# Designing a minibinder for an SsgA family regulator

The target is an SsgA family sporulation/cell division regulator from Streptomycetaceae, or possibly one domain of it.

Target sequence: MDLITARTTMQLRTGVDTVVPVTAECSYSTADPFAVRCQFPGERDSVDWVFGRDLLARGLTAGCGDGDVHIAPADRQNVYIAVAGPNGVALLVASVSDLVDFLTRSYALVPKGTEGAHIDWDACIDRLLASPS

Starting binder sequence: MSKDELIDIMINLIEILESKVKAYREGGGDEAIRKQIRKYLKILMELYRELMRSSPLPDNETSRRIRSFLRKFL

This is the structural model for those sequences.
């Protein structure tokens, strides 16, 4: 199992004209090869968001998303990420170049269209059978 | 297929898988049950793949249940 991580600062909208910087840790693992995880450590409970890798990649150049999550370009350097949570909608502004660098590393590790070859079904079943109920 | 329909089917598959895991443990490692687990696990992952192409999992109770189950084997 290989893991790629990256830290990027995002701007979280907290009020009408108020934004605060938050550090997001994004990760990609060959064990879950279709998805990217972004964790927001902070003063509140940690929040993990799981995005389709290809969905995030599409969102950097064209608006995409449905329901609880939308990803769309804000300008040449920034992308909006709007996420509906239990306490309402969170709006984040993220660096296009940071996310492109991260995605490029993930696609170098697991090329698009090859994700399924990384699934070892017998190992998955053994882990599932070993996990607590 | 809509996102809500995908999620509903995934929850149903998770319930089936939980029942099969329980039966496997109670049955002392029945290979027929293991084969059923493999079949349903493959279907679940195909639906997860489809969901991840169109929409990330939101931070709600149903999505947390799906993520929690996936974490057991991914």
């Amino acid at each position: 199992m290989d893991l790629i991580t990256a830290r990027t600062t995002m701007q979280l909208r907290t009020g009408v004209d108020t934004v605060v910087p938050v550090t997001a840790e994004c990760s990609y693992s060959t064990a879950d090869p279709f998805a990217v995880r972004c964790q927001f450590p902070g003063e509140r409970d940690s929040v993990d968001w799981v995005f389709g890798r290809d969905l995030l990649a599409r969102g950097l150049t064209a608006g995409c998303g449905d329901g609880d999550v939308h990803i769309a370009p804000a300008d040449r350097q920034n992308v909006y990420i709007a996420v509906a949570g239990p306490n309402g909608v969170a709006l984040l502004v993220a660096s296009v170049s940071d996310l492109v660098d991260f995605l490029t590393r993930s696609y170098a590790l697991v090329p698009k269209g090859t994700e399924g070859a990384h699934i070892d079904w017998d190992a998955c079943i053994d882990r599932l059978l070993a996990s607590p109920s | 297929m809509s996102k809500d329909e995908l999620i509903d089917i995934m929850i149903n598959l998770i319930e089936i898988l939980e029942s099969k895991v329980k039966a496997y443990r109670e049955g002392g490692g029945d290979e027929a049950i293991r084969k059923q687990i493999r079949k349903y696990l493959k279907i679940l992952m195909e639906l997860y793949r489809e969901l991840m192409r169109s929409s990330p999992l939101p931070d709600n109770e149903t999505s947390r249940r799906i993520r929690s189950f996936l974490r057991k084997f991914l």

All structures and outcomes here are computed predictions, untested by experiment.

## Round 1: N60G

What does N60G do to predicted binding?

Result: Essentially nothing, so the starting binder remains the working design. Neither asparagine nor glycine at this loop position holds a lasting contact with the target. Elsewhere, binder Arg71 gains a salt bridge to target Asp48, while binder Asp59 leaves target Pro86.

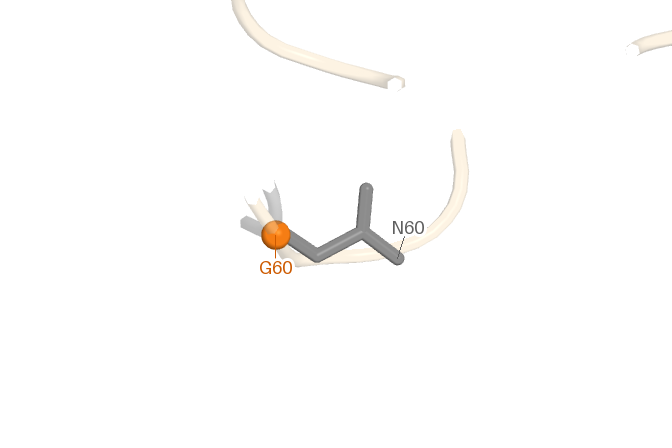
N60G, with the old binder overlaid on the new pose, the old side chain gray and the new orange; target residues, blue in these close-ups, are too distant to appear. These views use one predicted model apiece and draw its polar contacts as dashes; the text counts only contacts that most of the models share.

## Round 2: R34D and D59M

Is modelled binding worse or better with R34D and D59M?

Result: Neither, and both are dropped. In helix 2, binder residue 34 gives up salt bridges to target Asp122 and Asp126 and now only grazes Ile125. In the loop, Met59 trades target Pro86 for Val47 and Trp49. A loss and a gain may cancel, but the edits are not tested separately.

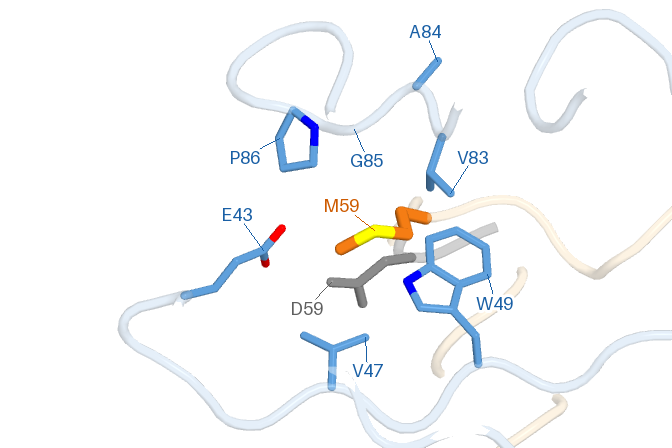
D59M near target Val47, Trp49 and Pro86.

## Round 3: D59P

Is D59P expected to increase affinity?

Result: Yes, and it enters the working design. Binder Asp59 lay against target Pro86, whereas proline rests on Val47 and Trp49. Its nonpolar ring probably suits those side chains better than a charge does, and may also stiffen the loop.

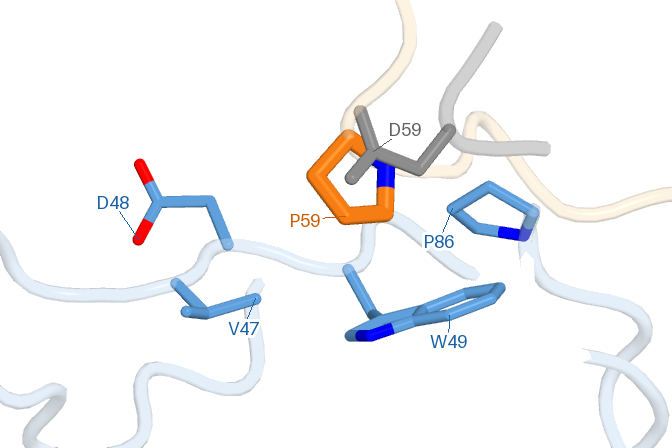
D59P beside target Val47, Asp48, Trp49 and Pro86.

## Round 4: Y24E and P59R

How do Y24E and P59R affect predicted binding?

Result: It stays about level, and neither is kept. In helix 1, binder Glu24 touches target Leu129 as tyrosine did. Binder Arg59 loses target Val47 but keeps Trp49, and its backbone hydrogen-bonds to Asp68. That bond may help offset the loss of the backbone link between binder Leu57 and target Val50.

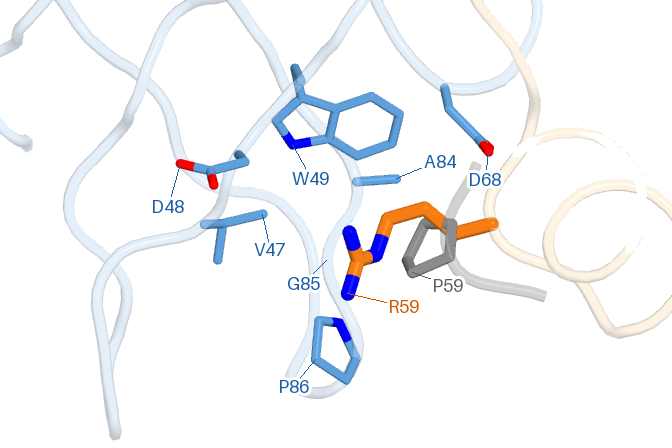
P59R near target Val47, Trp49 and Asp68, with the old binder overlaid on the new pose.

## Round 5: S54N

Is predicted binding worse or better with S54N?

Result: Neither, so serine stays. At the end of helix 2, binder Ser54 only brushes the target, while the longer asparagine hydrogen-bonds to target Arg58. Binder Pro56 loses contact with target Phe51, however, which may cancel the gain.

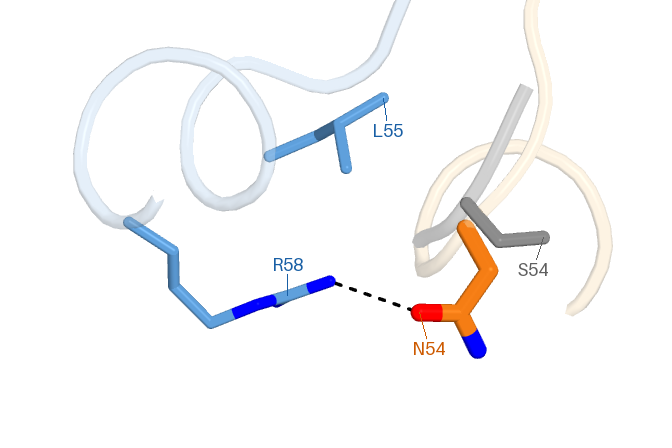
S54N beside target Leu55 and Arg58.

## Round 6: L74P

Is L74P expected to raise affinity?

Result: No; a large decrease is expected, and the edit is discarded. Leu74, the binder's last residue, lies against target Ala31 and Asp32. With proline, the complex cannot be modelled reliably, so contacts offer no explanation. Proline's constrained backbone may fit poorly just after helix 3.

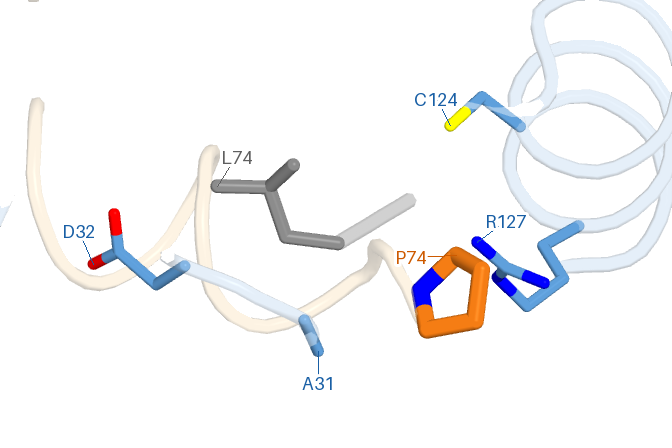
L74P overlaid on the earlier design's pose, near target Ala31, Asp32, Cys124 and Arg127.

## Round 7: R38A

What consequence does R38A have for modelled binding?

Result: None of note, and it is not kept. Alanine at this helix 2 position still touches target Ile125 but cannot form the salt bridge to Asp122. That bridge seems dispensable, perhaps because binder Arg34 pairs with the same aspartate.

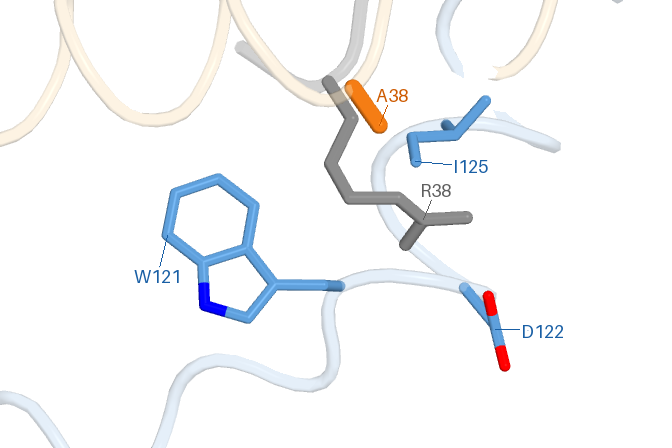
R38A beside target Trp121, Asp122 and Ile125.

## Round 8: L74Q

Does predicted binding get worse or better with L74Q?

Result: Better, and the working design adopts it. Binder Gln74 keeps leucine's contacts with target Ala31 and Asp32 and adds a hydrogen bond to Asp32. An amide that can donate such a bond is plausibly a better neighbour for aspartate than a hydrocarbon is.

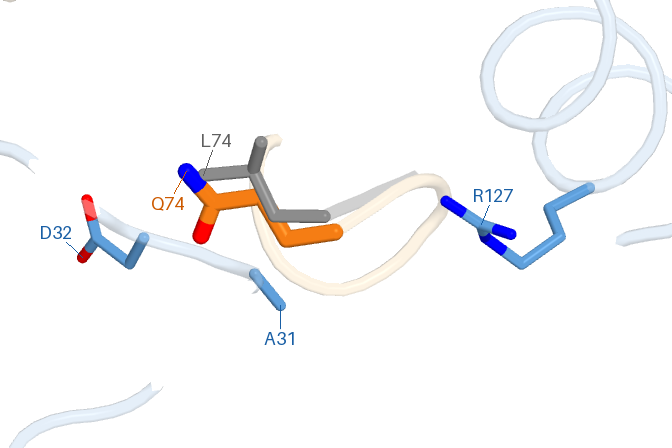
L74Q beside target Ala31, Asp32 and Arg127.

## Round 9: P59H

Is P59H expected to increase affinity?

Result: No; a decrease is expected, so proline stays. Binder His59 touches target Trp49 and Pro86 and hydrogen-bonds to the backbone of Asp48, but leaves Val47. Binder Pro58 also loses target Trp49, and binder Lys3 its salt bridge to target Asp68. Arginine's tie in round 4 involved these losses too, so they cannot fully explain the decline.

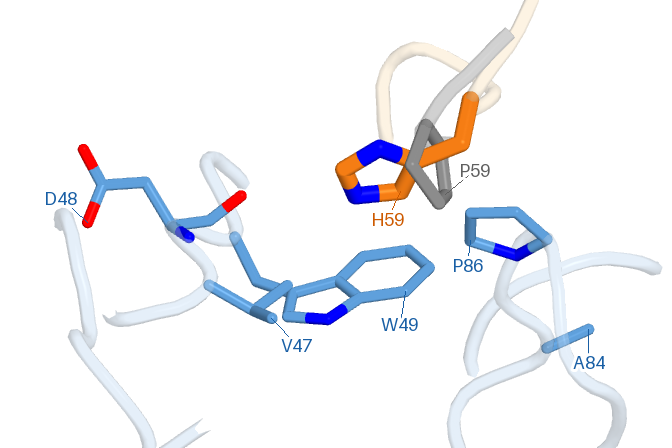
P59H near target Val47, Asp48, Trp49 and Pro86, with the old binder overlaid on the new pose.

## Round 10: F73T and Q74W

What do F73T and Q74W do to predicted binding?

Result: It weakens, and both are dropped. In helix 3, binder Thr73 retains target Leu128 and the backbone hydrogen bond to Arg127, but loses phenylalanine's contact with Cys124. Binder Trp74 only skims the surface and gives up the hydrogen bond to target Asp32. Either loss could be responsible.

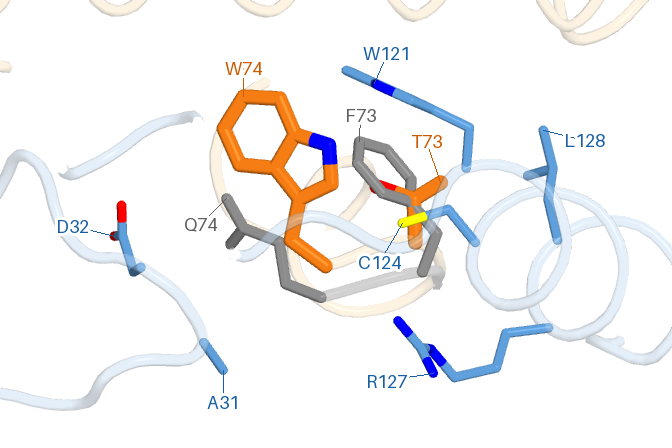
F73T and Q74W near target Ala31, Asp32, Cys124, Arg127 and Leu128.

## Round 11: P59V

Is modelled binding worse or better with P59V?

Result: Worse, so proline stays. Binder Val59 keeps target Trp49 but loses Val47. Backbone hydrogen bonds from binder Arg53 to target Arg58 and from binder Leu57 to target Val50 also disappear. Since valine is nonpolar too, proline's advantage over it may lie in shaping the loop.

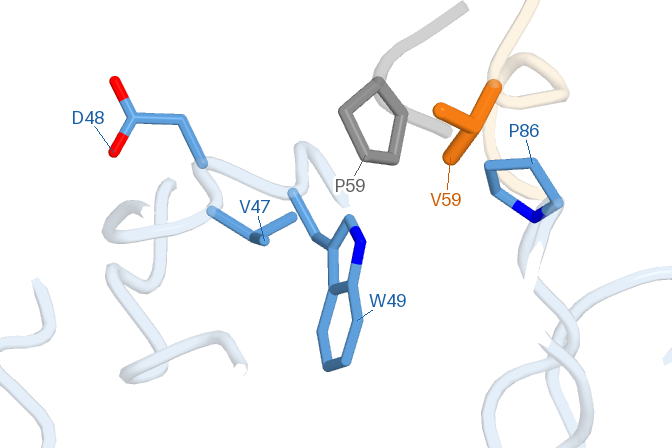
P59V beside target Val47, Asp48, Trp49 and Pro86.

## Round 12: P58G

Is P58G expected to raise affinity?

Result: Yes, a large increase is expected, and the edit joins the working design. The contacts do not explain it: binder Pro58 rested on target Trp49, whereas glycine only grazes Asp48 and Trp49. Glycine may allow backbone angles that let the loop settle more comfortably against this target strand.

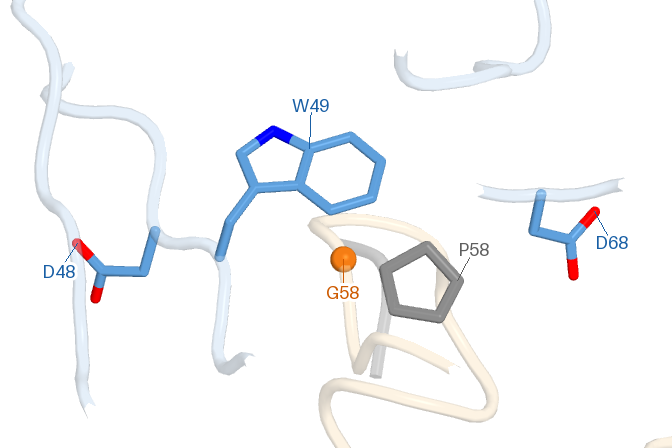
P58G near target Asp48, Trp49 and Asp68.

## Round 13: G58F

How does G58F affect predicted binding?

Result: It becomes much weaker, so glycine stays. Binder Phe58 finds no lasting partner, and its neighbours suffer: binder Pro56 loses target Trp49, and binder Pro59 loses target Val47. As both proline and phenylalanine trail glycine, this position seems to need flexibility or minimal bulk.

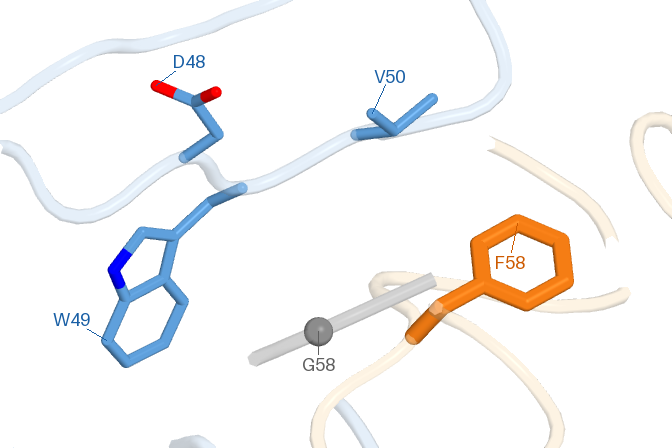
G58F near target Asp48, Trp49 and Val50.

## Round 14: M52L and S54N

Is predicted binding worse or better with M52L and S54N?

Result: Better, and both enter the working design. In helix 2, binder Leu52 keeps methionine's contacts with target Ala35 and Gly52 and adds Phe34, a suitable partner for a branched nonpolar side chain. Binder Asn54 replaces serine's glancing contacts with a hydrogen bond to target Arg58 and a backbone-to-backbone bond with Asp66. S54N alone was neutral in round 5, but the loop has since changed, so neither edit can take sole credit.

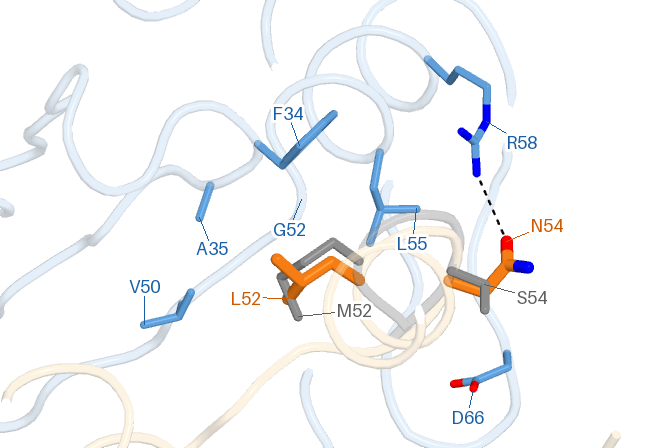
M52L and S54N among target Phe34, Ala35, Gly52, Arg58 and Asp66.

## Round 15: M45F

Is M45F expected to increase affinity?

Result: No; a decrease is expected, and methionine stays. In helix 2, binder Phe45 keeps target Trp121 and adds Ile119. Elsewhere, binder Arg67 loses its salt bridge to target Asp48 as binder Arg71 gains one, and binder Pro56 leaves target Asp68. The rigid ring may nudge the binder into a poorer fit.

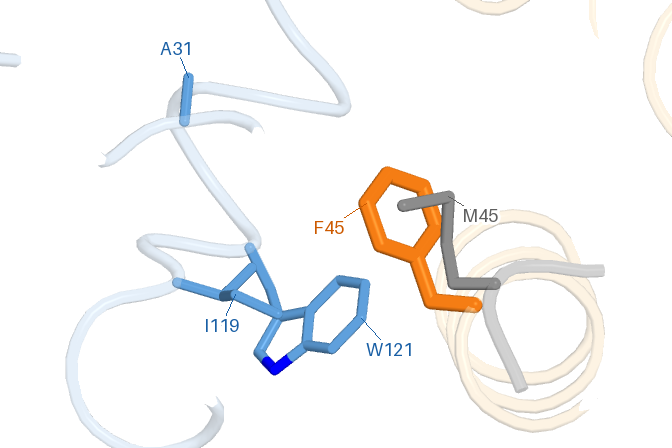
M45F beside target Ala31, Ile119 and Trp121.

## Round 16: K3L and Y48R

What consequence do K3L and Y48R have for modelled binding?

Result: It becomes far weaker, and both are discarded. In helix 1, binder Leu3 cannot replace lysine's salt bridge to target Asp68. In helix 2, binder Tyr48 lay against target Asp32 and hydrogen-bonded to it; arginine forms a salt bridge instead. That charge pair apparently fails to make up for the losses, though the blame cannot be assigned to one edit.

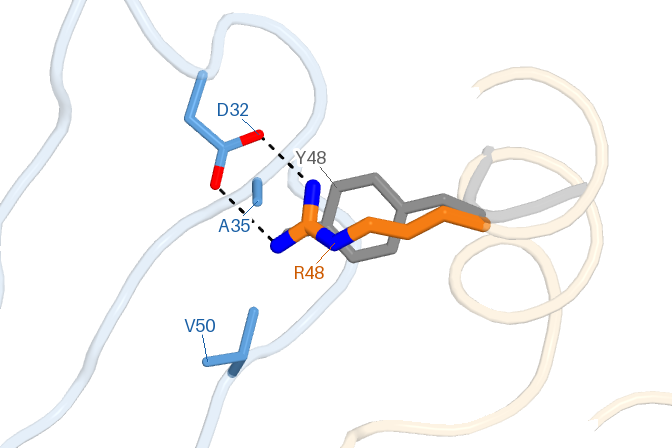
Y48R near target Asp32, Ala35 and Val50.

## Round 17: L41M and R49E

Is predicted binding worse or better with L41M and R49E?

Result: Neither, and the working design stands. Both sit in helix 2. Binder Met41 extends leucine's contact with target Trp121 to Cys124, Ile125 and Leu128. Binder Glu49 touches target Phe34 as arginine did, suggesting that this contact does not depend on charge.

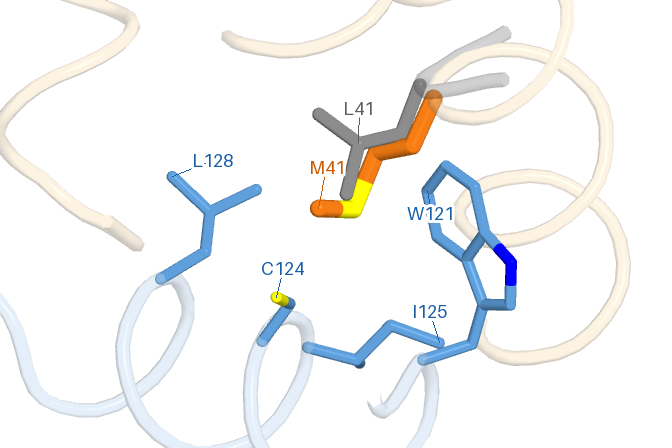
L41M among target Trp121, Cys124, Ile125 and Leu128.

## Round 18: L41M

Is L41M alone expected to raise affinity?

Result: No; little change is expected, and leucine stays. Binder Met41 again reaches beyond target Trp121 to Cys124, Ile125 and Leu128, perhaps paying for those contacts with lost flexibility. The tie also suggests that R49E concealed no gain in round 17.

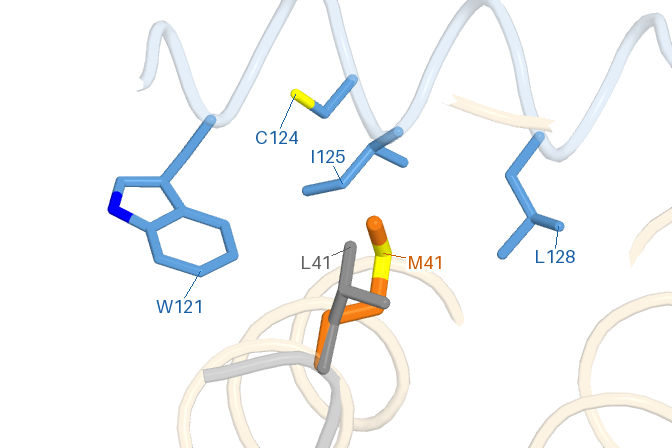
L41M alone, beside target Trp121, Cys124, Ile125 and Leu128.

## What the target wants from a binder

The best design is that of round 14, carrying M52L, S54N, P58G, D59P and L74Q. It is predicted to bind far better than the starting binder, with a confidently modelled interface.

Final binder sequence: MSKDELIDIMINLIEILESKVKAYREGGGDEAIRKQIRKYLKILMELYRELLRNSPLGPNETSRRIRSFLRKFQ

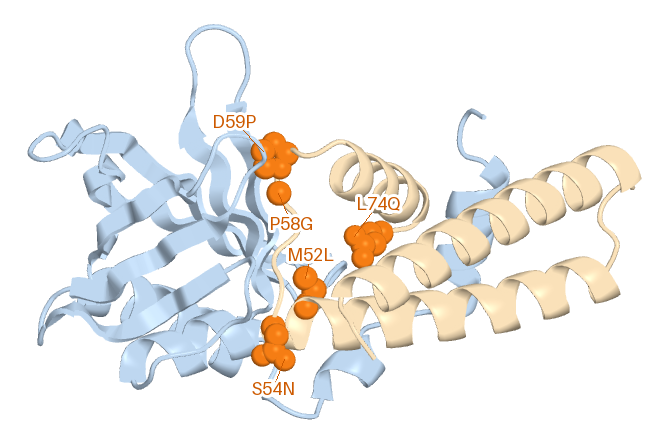
The final complex, with the target pale blue, the binder pale orange and side chains that differ from the start as orange spheres.

The predictions favor largely nonpolar cover for the target helix spanning Trp121 to Leu129. Binder Val21, Ile37, Leu41, Met45, Phe69 and Phe73 provide it, though several are never varied. Reaching further brings no benefit: methionine at 41 ties, and phenylalanine at 45 does worse. Nearby, the salt bridge from binder Arg38 appears optional.

Along the target strand from Val47 to Phe51, the predictions favor a binder loop with glycine at 58 and proline at 59, alongside the backbone bond from binder Leu57 to target Val50. They argue against proline or phenylalanine at 58, and against aspartate, histidine or valine at 59. Just before this loop, they favor nonpolar Leu52 and hydrogen-bonding Asn54 as a pair.

Around target Asp32, the predictions favor neutral hydrogen-bond donors: binder Gln74 and, less certainly, Tyr48. They warn against proline at 74 and against the pairs F73T with Q74W and K3L with Y48R. Throughout, an added contact is no guarantee of stronger predicted binding, and the largest gain comes from removing a side chain.